# Interface mutations in a minibinder against Excise

The site on Excise asks a binder to cover aromatic and aliphatic side chains while accommodating the hydroxyl groups, amide and positive charge that lie among them. Burying nonpolar surface is generally favorable, but a polar group stripped of water needs a new partner.

Target sequence: MQQHTSNEPFLMTLEDFAREAQVSLATARYWRQVGYGPRYARIGRRVMVQREEAREWLRQQFREA

Starting binder, 92 residues: SDAGVPPAELGRIVERSGRRTLREETGLTRRERRVVRRIVRRAVQAIRERGLSLKDAFELALEENAEEANEAVVSVFVEISIRVTEEVERLQ

Here is the predicted structure of the unmutated complex.
């Protein structure tokens, strides 16, 4: 079970999201491009996800299972 | 949705769309083209042999080849998946 800390960054990279979802980076890239997953944003040269949105999306996948 | 489309026909659509997309694409290296072809072949196999949905077959094929699936490969594979989805929807 995941816990919040006050020092966690607001954003995570696409690589971080892939790691938490336990999929390859290639799969996370595929998901982003087909519109599957949490909201993604390109900030500069990097694709980012809001940490809380990513974790909420992951929790939701278990409820739908 | 791929509901009501037999696995053999889904496989043919994926193969045809893959060939067409690769023929049109000019930005891939020879190695990247081989990786895309391998991913497509694996997805077709998963559809024909296991009856997987398009989504599950594409994800399986991509994950099995993840180490070699760089951003360029993924982009072309996404194009293929979109074309396949659109063709399947037209059959409905």
């Amino acid at each position: 079970m995941q816990q919040h800390t006050s020092n966690e960054p607001f954003l995570m990279t696409l690589e971080d999201f892939a790691r938490e979802a336990q999929v390859s980076l290639a799969t996370a890239r595929y998901w982003r491009q087909v519109g599957y997953g949490p909201r993604y944003a390109r900030i500069g040269r990097r694709v980012m996800v809001q940490r809380e949105e990513a974790r909420e999306w992951l929790r939701q996948q278990f409820r739908e299972a | 949705s791929d509901a009501g489309v037999p696995p053999a026909e889904l496989g043919r659509i994926v193969e045809r769309s893959g060939r067409r997309t690769l023929r049109e694409e000019t930005g891939l290296t020879r190695r990247e083209r081989r990786v895309v072809r391998r991913i497509v072949r694996r997805a077709v196999q998963a559809i024909r042999e296991r009856g997987l949905s398009l989504k599950d077959a594409f994800e399986l094929a991509l994950e099995e080849n993840a180490e070699e699936a760089n951003e360029a490969v993924v982009s072309v594979f996404v194009e293929i998946s979109i074309r396949v989805t659109e063709e399947v929807e037209r059959l409905q």

The site comprises target residues A26, T27, R29, Y30, W31, Q33 and V34 in helical structure, and V23, S24 and Y36 in loops. The binder faces it with helices 3 and 4. All structures and changes in binding described here are predictions rather than measurements. Every mutation is in the binder, and each mutant is built on and compared with the running best, initially the starting design.

## A66M

A66, in binder helix 3, grazes target S24 and A26. With methionine here, predicted affinity falls sharply. The mutant has no reliably modelled binding arrangement, so the reason is uncertain, but a long side chain may not fit so close to the target.

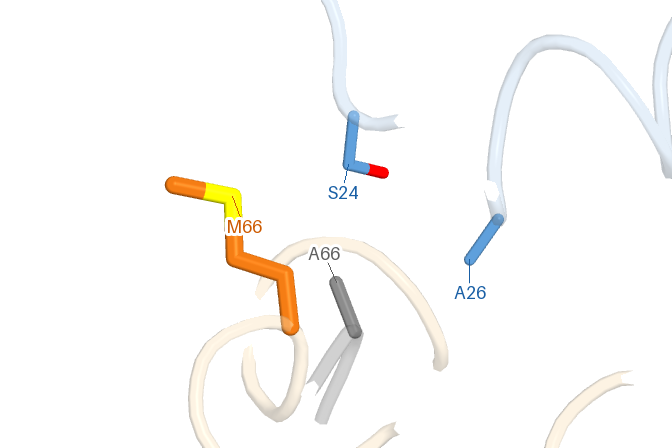
A66M beside target S24 and A26, with the old side chain in gray, the new one in orange and target residues in blue. In every panel, a dashed line is a polar contact in that particular model; the description keeps to bonds found in a majority of the models.

## E71D

E71, in binder helix 4, makes marginal contact with target R29. Predicted affinity is lower with aspartate, and the complex cannot be modelled with confidence. Because the charge is retained, the cost may lie in aspartate's shorter reach or its weaker preference for helices.

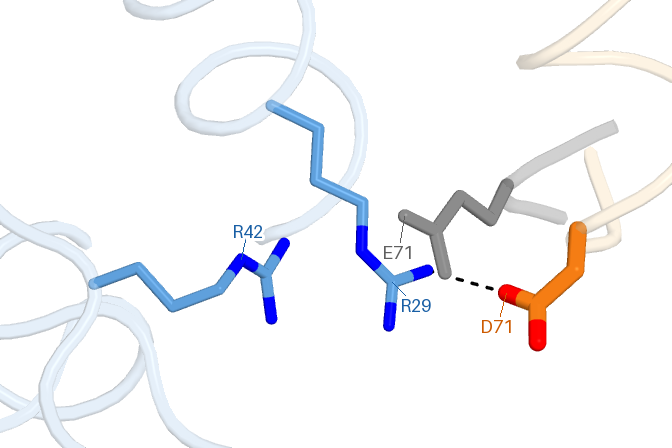
E71D with target R29 and R42.

## E63L

From helix 3, binder E63 forms hydrogen bonds to the side chains of target S24 and T27 and to the backbone of S24. Leucine makes predicted affinity fall steeply. No dependable pose emerges, plausibly because a hydrocarbon side chain can replace none of these bonds.

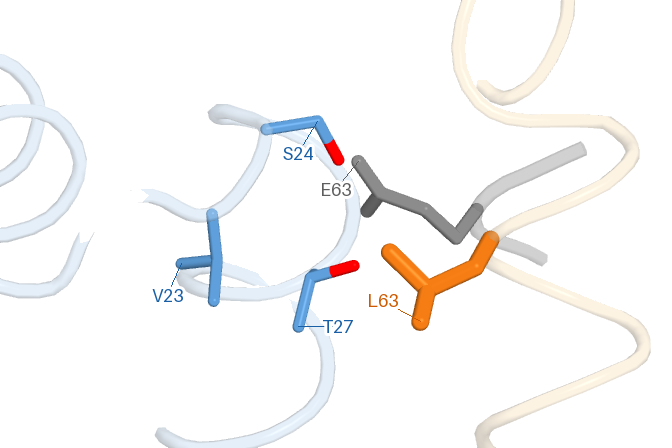
E63L with target V23, S24 and T27.

## K55L and E59V

Both positions lie in binder helix 3. K55 rests against target Y36, while E59 contacts target Y30 and hydrogen-bonds to W31. Predicted affinity rises, and the double mutant becomes the running best.

L55 now touches target Y30 and Y36, and V59 meets T27, Y30 and W31. Elsewhere, binder F58 gains contact with target Y30, E63 reaches target V23, and S81 forms a hydrogen bond to Y30. Binder L62 loses target A26, and binder V78 loses Y30. Nonpolar cover for the aromatic rings probably outweighs the lost bond to W31, although neither mutation can be credited alone.

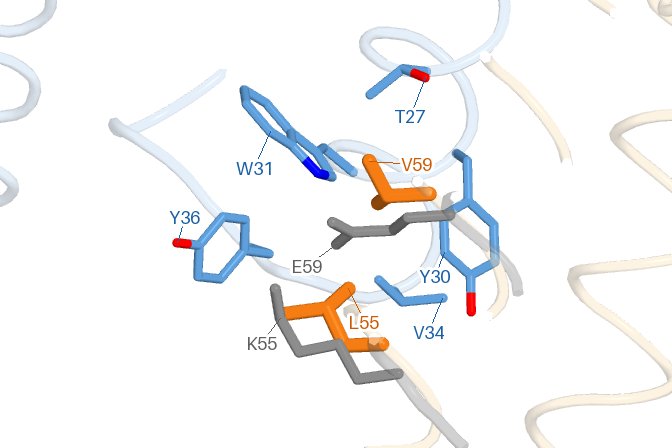
K55L and E59V with target T27, Y30, W31, V34 and Y36.

## L55R and A69F

Binder L55 lies against target Y30 and Y36, and A69, in a binder loop, just brushes target A26. Predicted affinity is much lower for this pair, and the binder's placement becomes uncertain. Either a charge in the nonpolar patch or a bulky ring in the loop could be responsible.

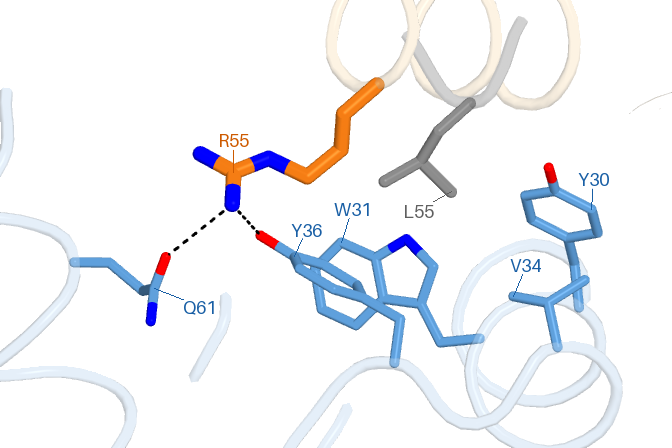
L55R with target Y30, W31, V34, Y36 and Q61.

## V78A

In the running best, V78 of helix 4 contacts target Q33. Predicted affinity rises sharply with alanine, and the mutation is carried forward. Although smaller, A78 touches target Y30 as well as Q33. Removing the branched side chain may let the helix settle closer, and alanine also favors helical structure more than valine does.

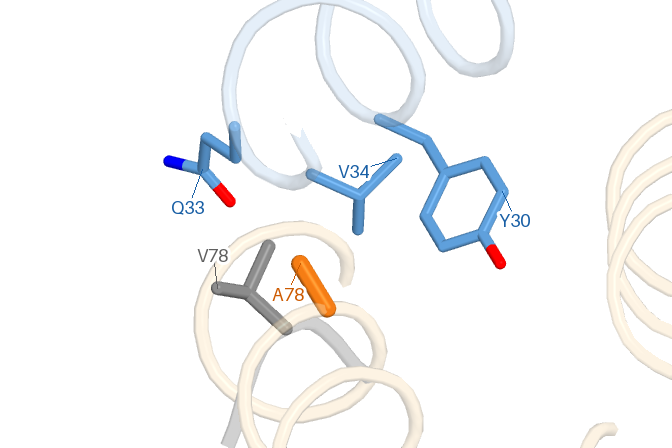
V78A with target Y30, Q33 and V34.

## E63H

Binder E63 now lies against target V23 and S24 and retains its hydrogen bonds to S24 and T27. With histidine, predicted affinity is far lower, and no trustworthy complex is obtained. Histidine can form hydrogen bonds, but its ring probably cannot reproduce the geometry or charge of the carboxylate.

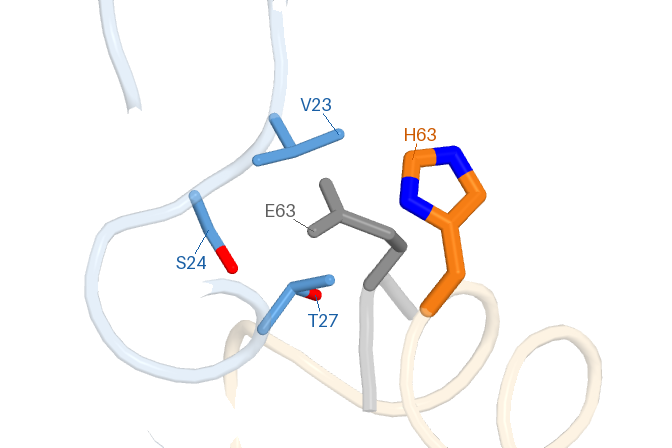
E63H with target V23, S24 and T27.

## E63G

Glycine replaces the same binder glutamate, the partner of target V23, S24 and T27. Predicted affinity falls heavily, and the pose is again unresolved. Glycine cannot crowd the site, so loss of the carboxylate is the likely common cause at this position, perhaps compounded here by a less stable helix.

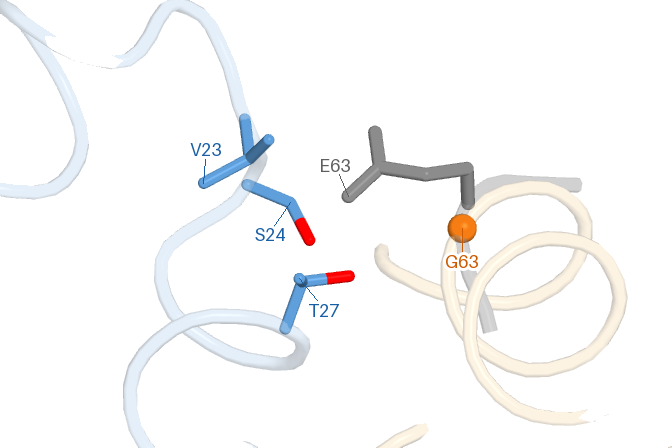
E63G, overlaid on the earlier design's pose, with target V23, S24 and T27.

## F58H

F58, in binder helix 3, sits against target Y30. Predicted affinity falls with histidine. H58 still touches the tyrosine, but binder L55 no longer does, which suggests that a smaller, more polar ring supports this nonpolar cluster less well.

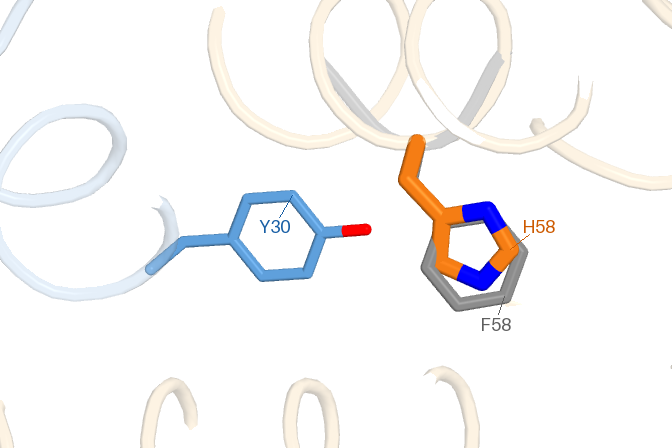
F58H with target Y30.

## F77I

At this stage F77, in binder helix 4, only skims target Y30. The isoleucine mutant has higher predicted affinity and becomes the running best. I77 makes firmer contact with Y30, while binder A78 loses its own. The compact aliphatic side chain seems to fit beside the tyrosine better than a rigid phenyl ring.

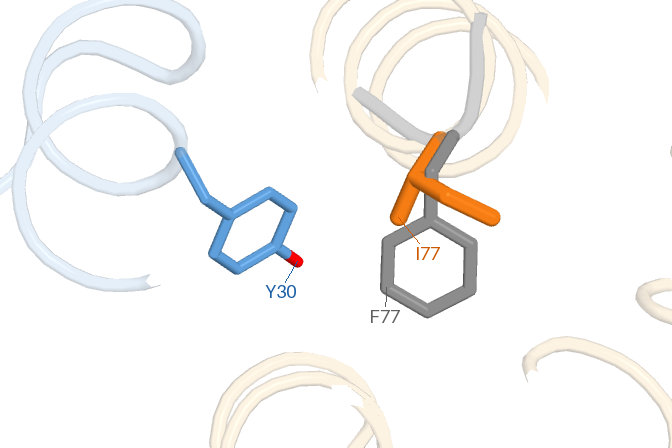
F77I with target Y30.

## L62D

Binder L62 leans on target Y30 from helix 3. Aspartate leaves predicted affinity much lower, with no well-defined complex. A likely reason is that it removes nonpolar contact and puts a charge where shedding water is costly.

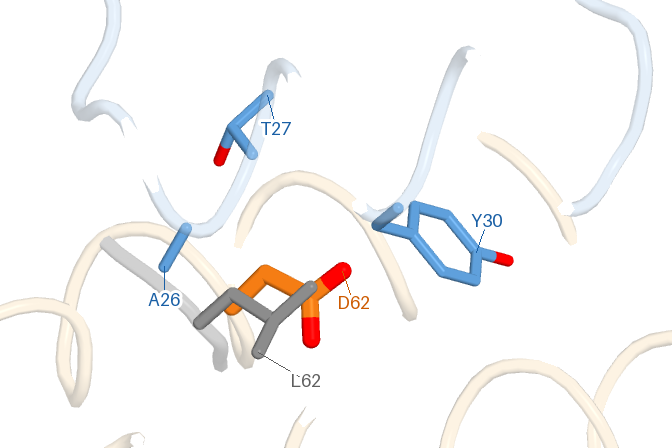
L62D, overlaid on the earlier design's pose, with target A26, T27 and Y30.

## A78Y

Binder A78 now contacts only target Q33. When tyrosine takes its place, predicted affinity falls. Y78 reaches target V34 as well as Q33, so the contacts alone do not explain the result. Alanine outperforms both valine and tyrosine, consistent with a preference for a small, helix-favoring residue.

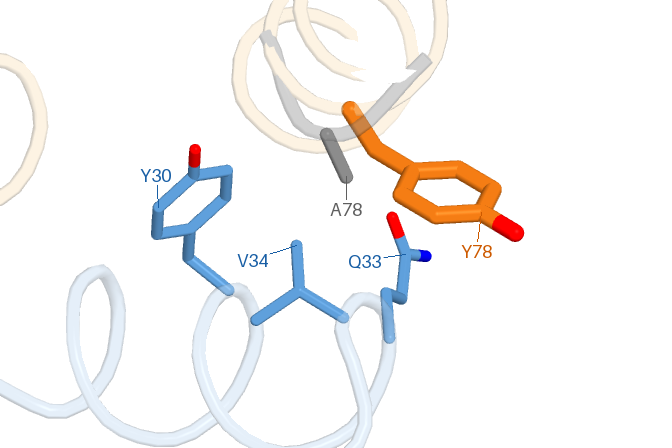
A78Y with target Y30, Q33 and V34.

## L55Q and S81H

Binder L55 touches target Y30 and Y36, while S81, in helix 4, both contacts Y30 and hydrogen-bonds to it. Predicted affinity is essentially unchanged, and the running best stays. Q55 keeps both tyrosine contacts, and H81 keeps the hydrogen bond while also reaching target V34. Both mutations may be tolerated, or their effects may cancel.

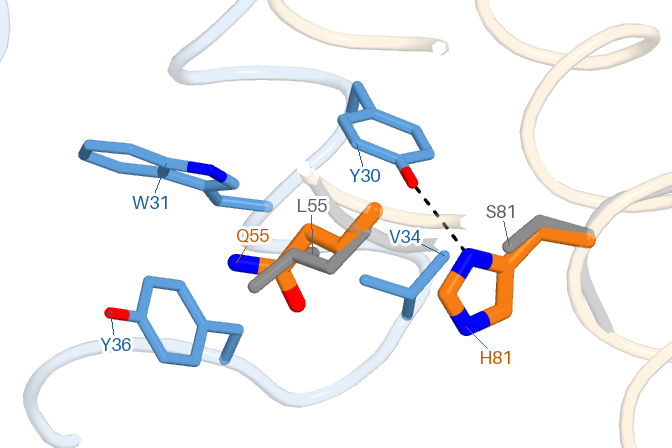
L55Q and S81H with target Y30, W31, V34 and Y36.

## S75M

S75, in binder helix 4, lies just within reach of target Q33. Methionine leaves predicted affinity about level and is not retained. M75 makes fuller contact with Q33, but lying against a polar side chain may gain too little to repay the cost of ordering a flexible one.

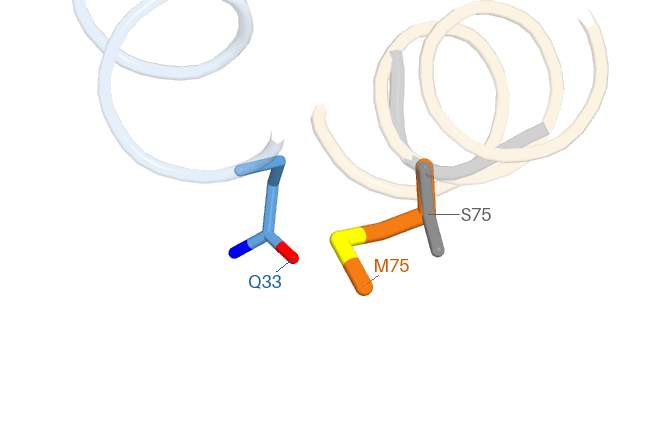
S75M with target Q33.

## L55Q and E63L

Binder L55 covers target Y30 and Y36, and binder E63 bonds to target S24 and T27. Together the mutations make predicted affinity fall sharply, leaving no reliable pose. E63L is the likelier cause, since it has a similar effect alone in the starting design, whereas L55Q is tolerated alongside S81H.

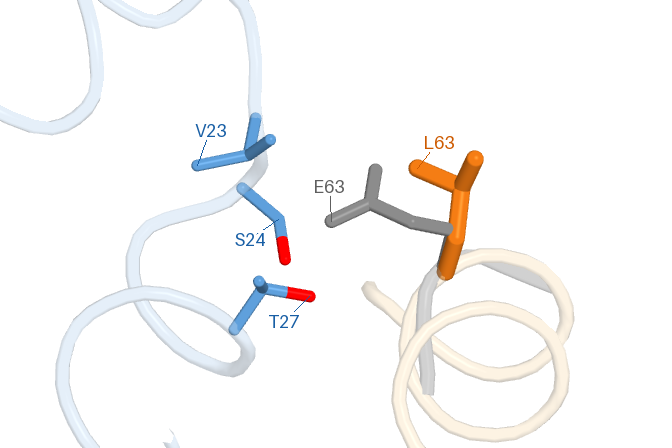
E63L, overlaid on the earlier design's pose, with target V23, S24 and T27.

## V74R

V74, in binder helix 4, nestles among target A26, R29 and Y30. Predicted affinity is far lower with arginine. R74 retains only the contact with R29, bringing two positive charges close together. Repulsion and lost nonpolar packing probably both contribute.

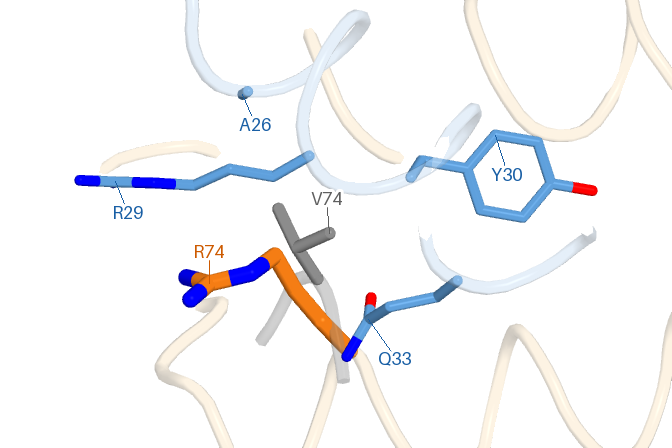
V74R with target A26, R29, Y30 and Q33.

## L55Q and S81I

Binder L55 contacts target Y30 and Y36, and binder S81 offers its hydroxyl to Y30. For this mutant, predicted affinity falls steeply. I81 touches Y30 without a hydrogen bond, and Q55 retains only Y36. Binder F58 and I77 also lose target Y30, and V59 loses target W31.

The mutant differs from the neutral L55Q and S81H pair only at position 81, which implicates isoleucine, at least alongside Q55. Its branched, nonpolar side chain may both deprive Y30 of a polar partner and disturb the surrounding packing.

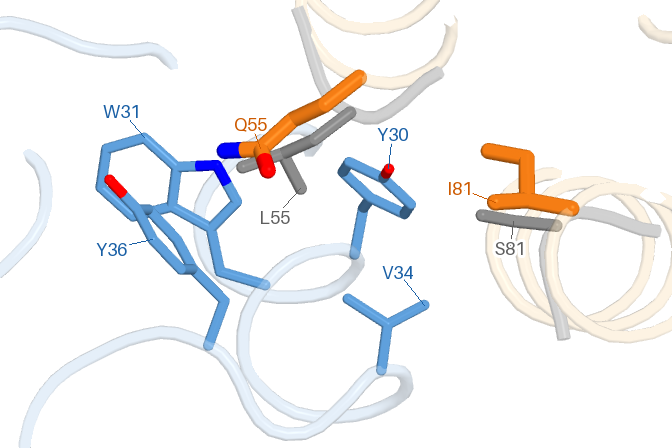
L55Q and S81I with target Y30, W31, V34 and Y36.

## K55L, E59V, F77I and V78A combined

The best design overall carries these four mutations, and its predicted affinity is much higher than that of the start. Its interface is modelled with confidence.

Final sequence: SDAGVPPAELGRIVERSGRRTLREETGLTRRERRVVRRIVRRAVQAIRERGLSLLDAFVLALEENAEEANEAVVSVIAEISIRVTEEVERLQ

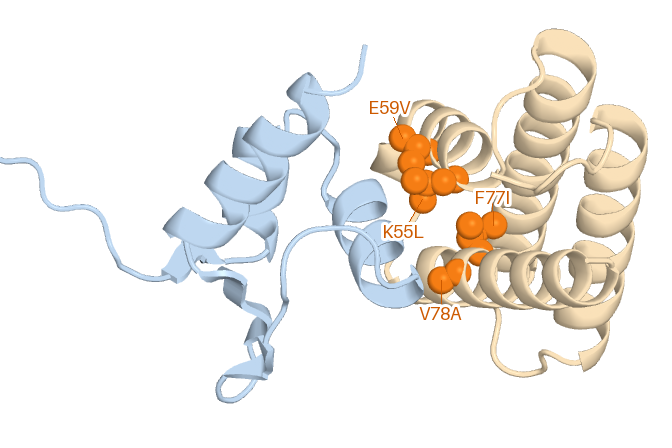
The whole final complex, with the target in pale blue, the binder in pale orange and the side chains at K55L, E59V, F77I and V78A as orange spheres.

The predictions favor a binder that surrounds target Y30 with nonpolar side chains, here L55, F58, V59 and L62 from helix 3 and V74 and I77 from helix 4. Polar groups belong where the target offers partners: glutamate at binder position 63 for target S24 and T27, glutamate rather than aspartate at 71 beside target R29, and a hydrogen-bonding residue at 81 for Y30. Position 78 does best with alanine, and extra contact from position 75 brings no evident gain.

The predictions disfavor replacing E63, putting aspartate at 62 or histidine at 58, placing a positive charge at 74 next to target R29, and adding bulk at 66 or 78.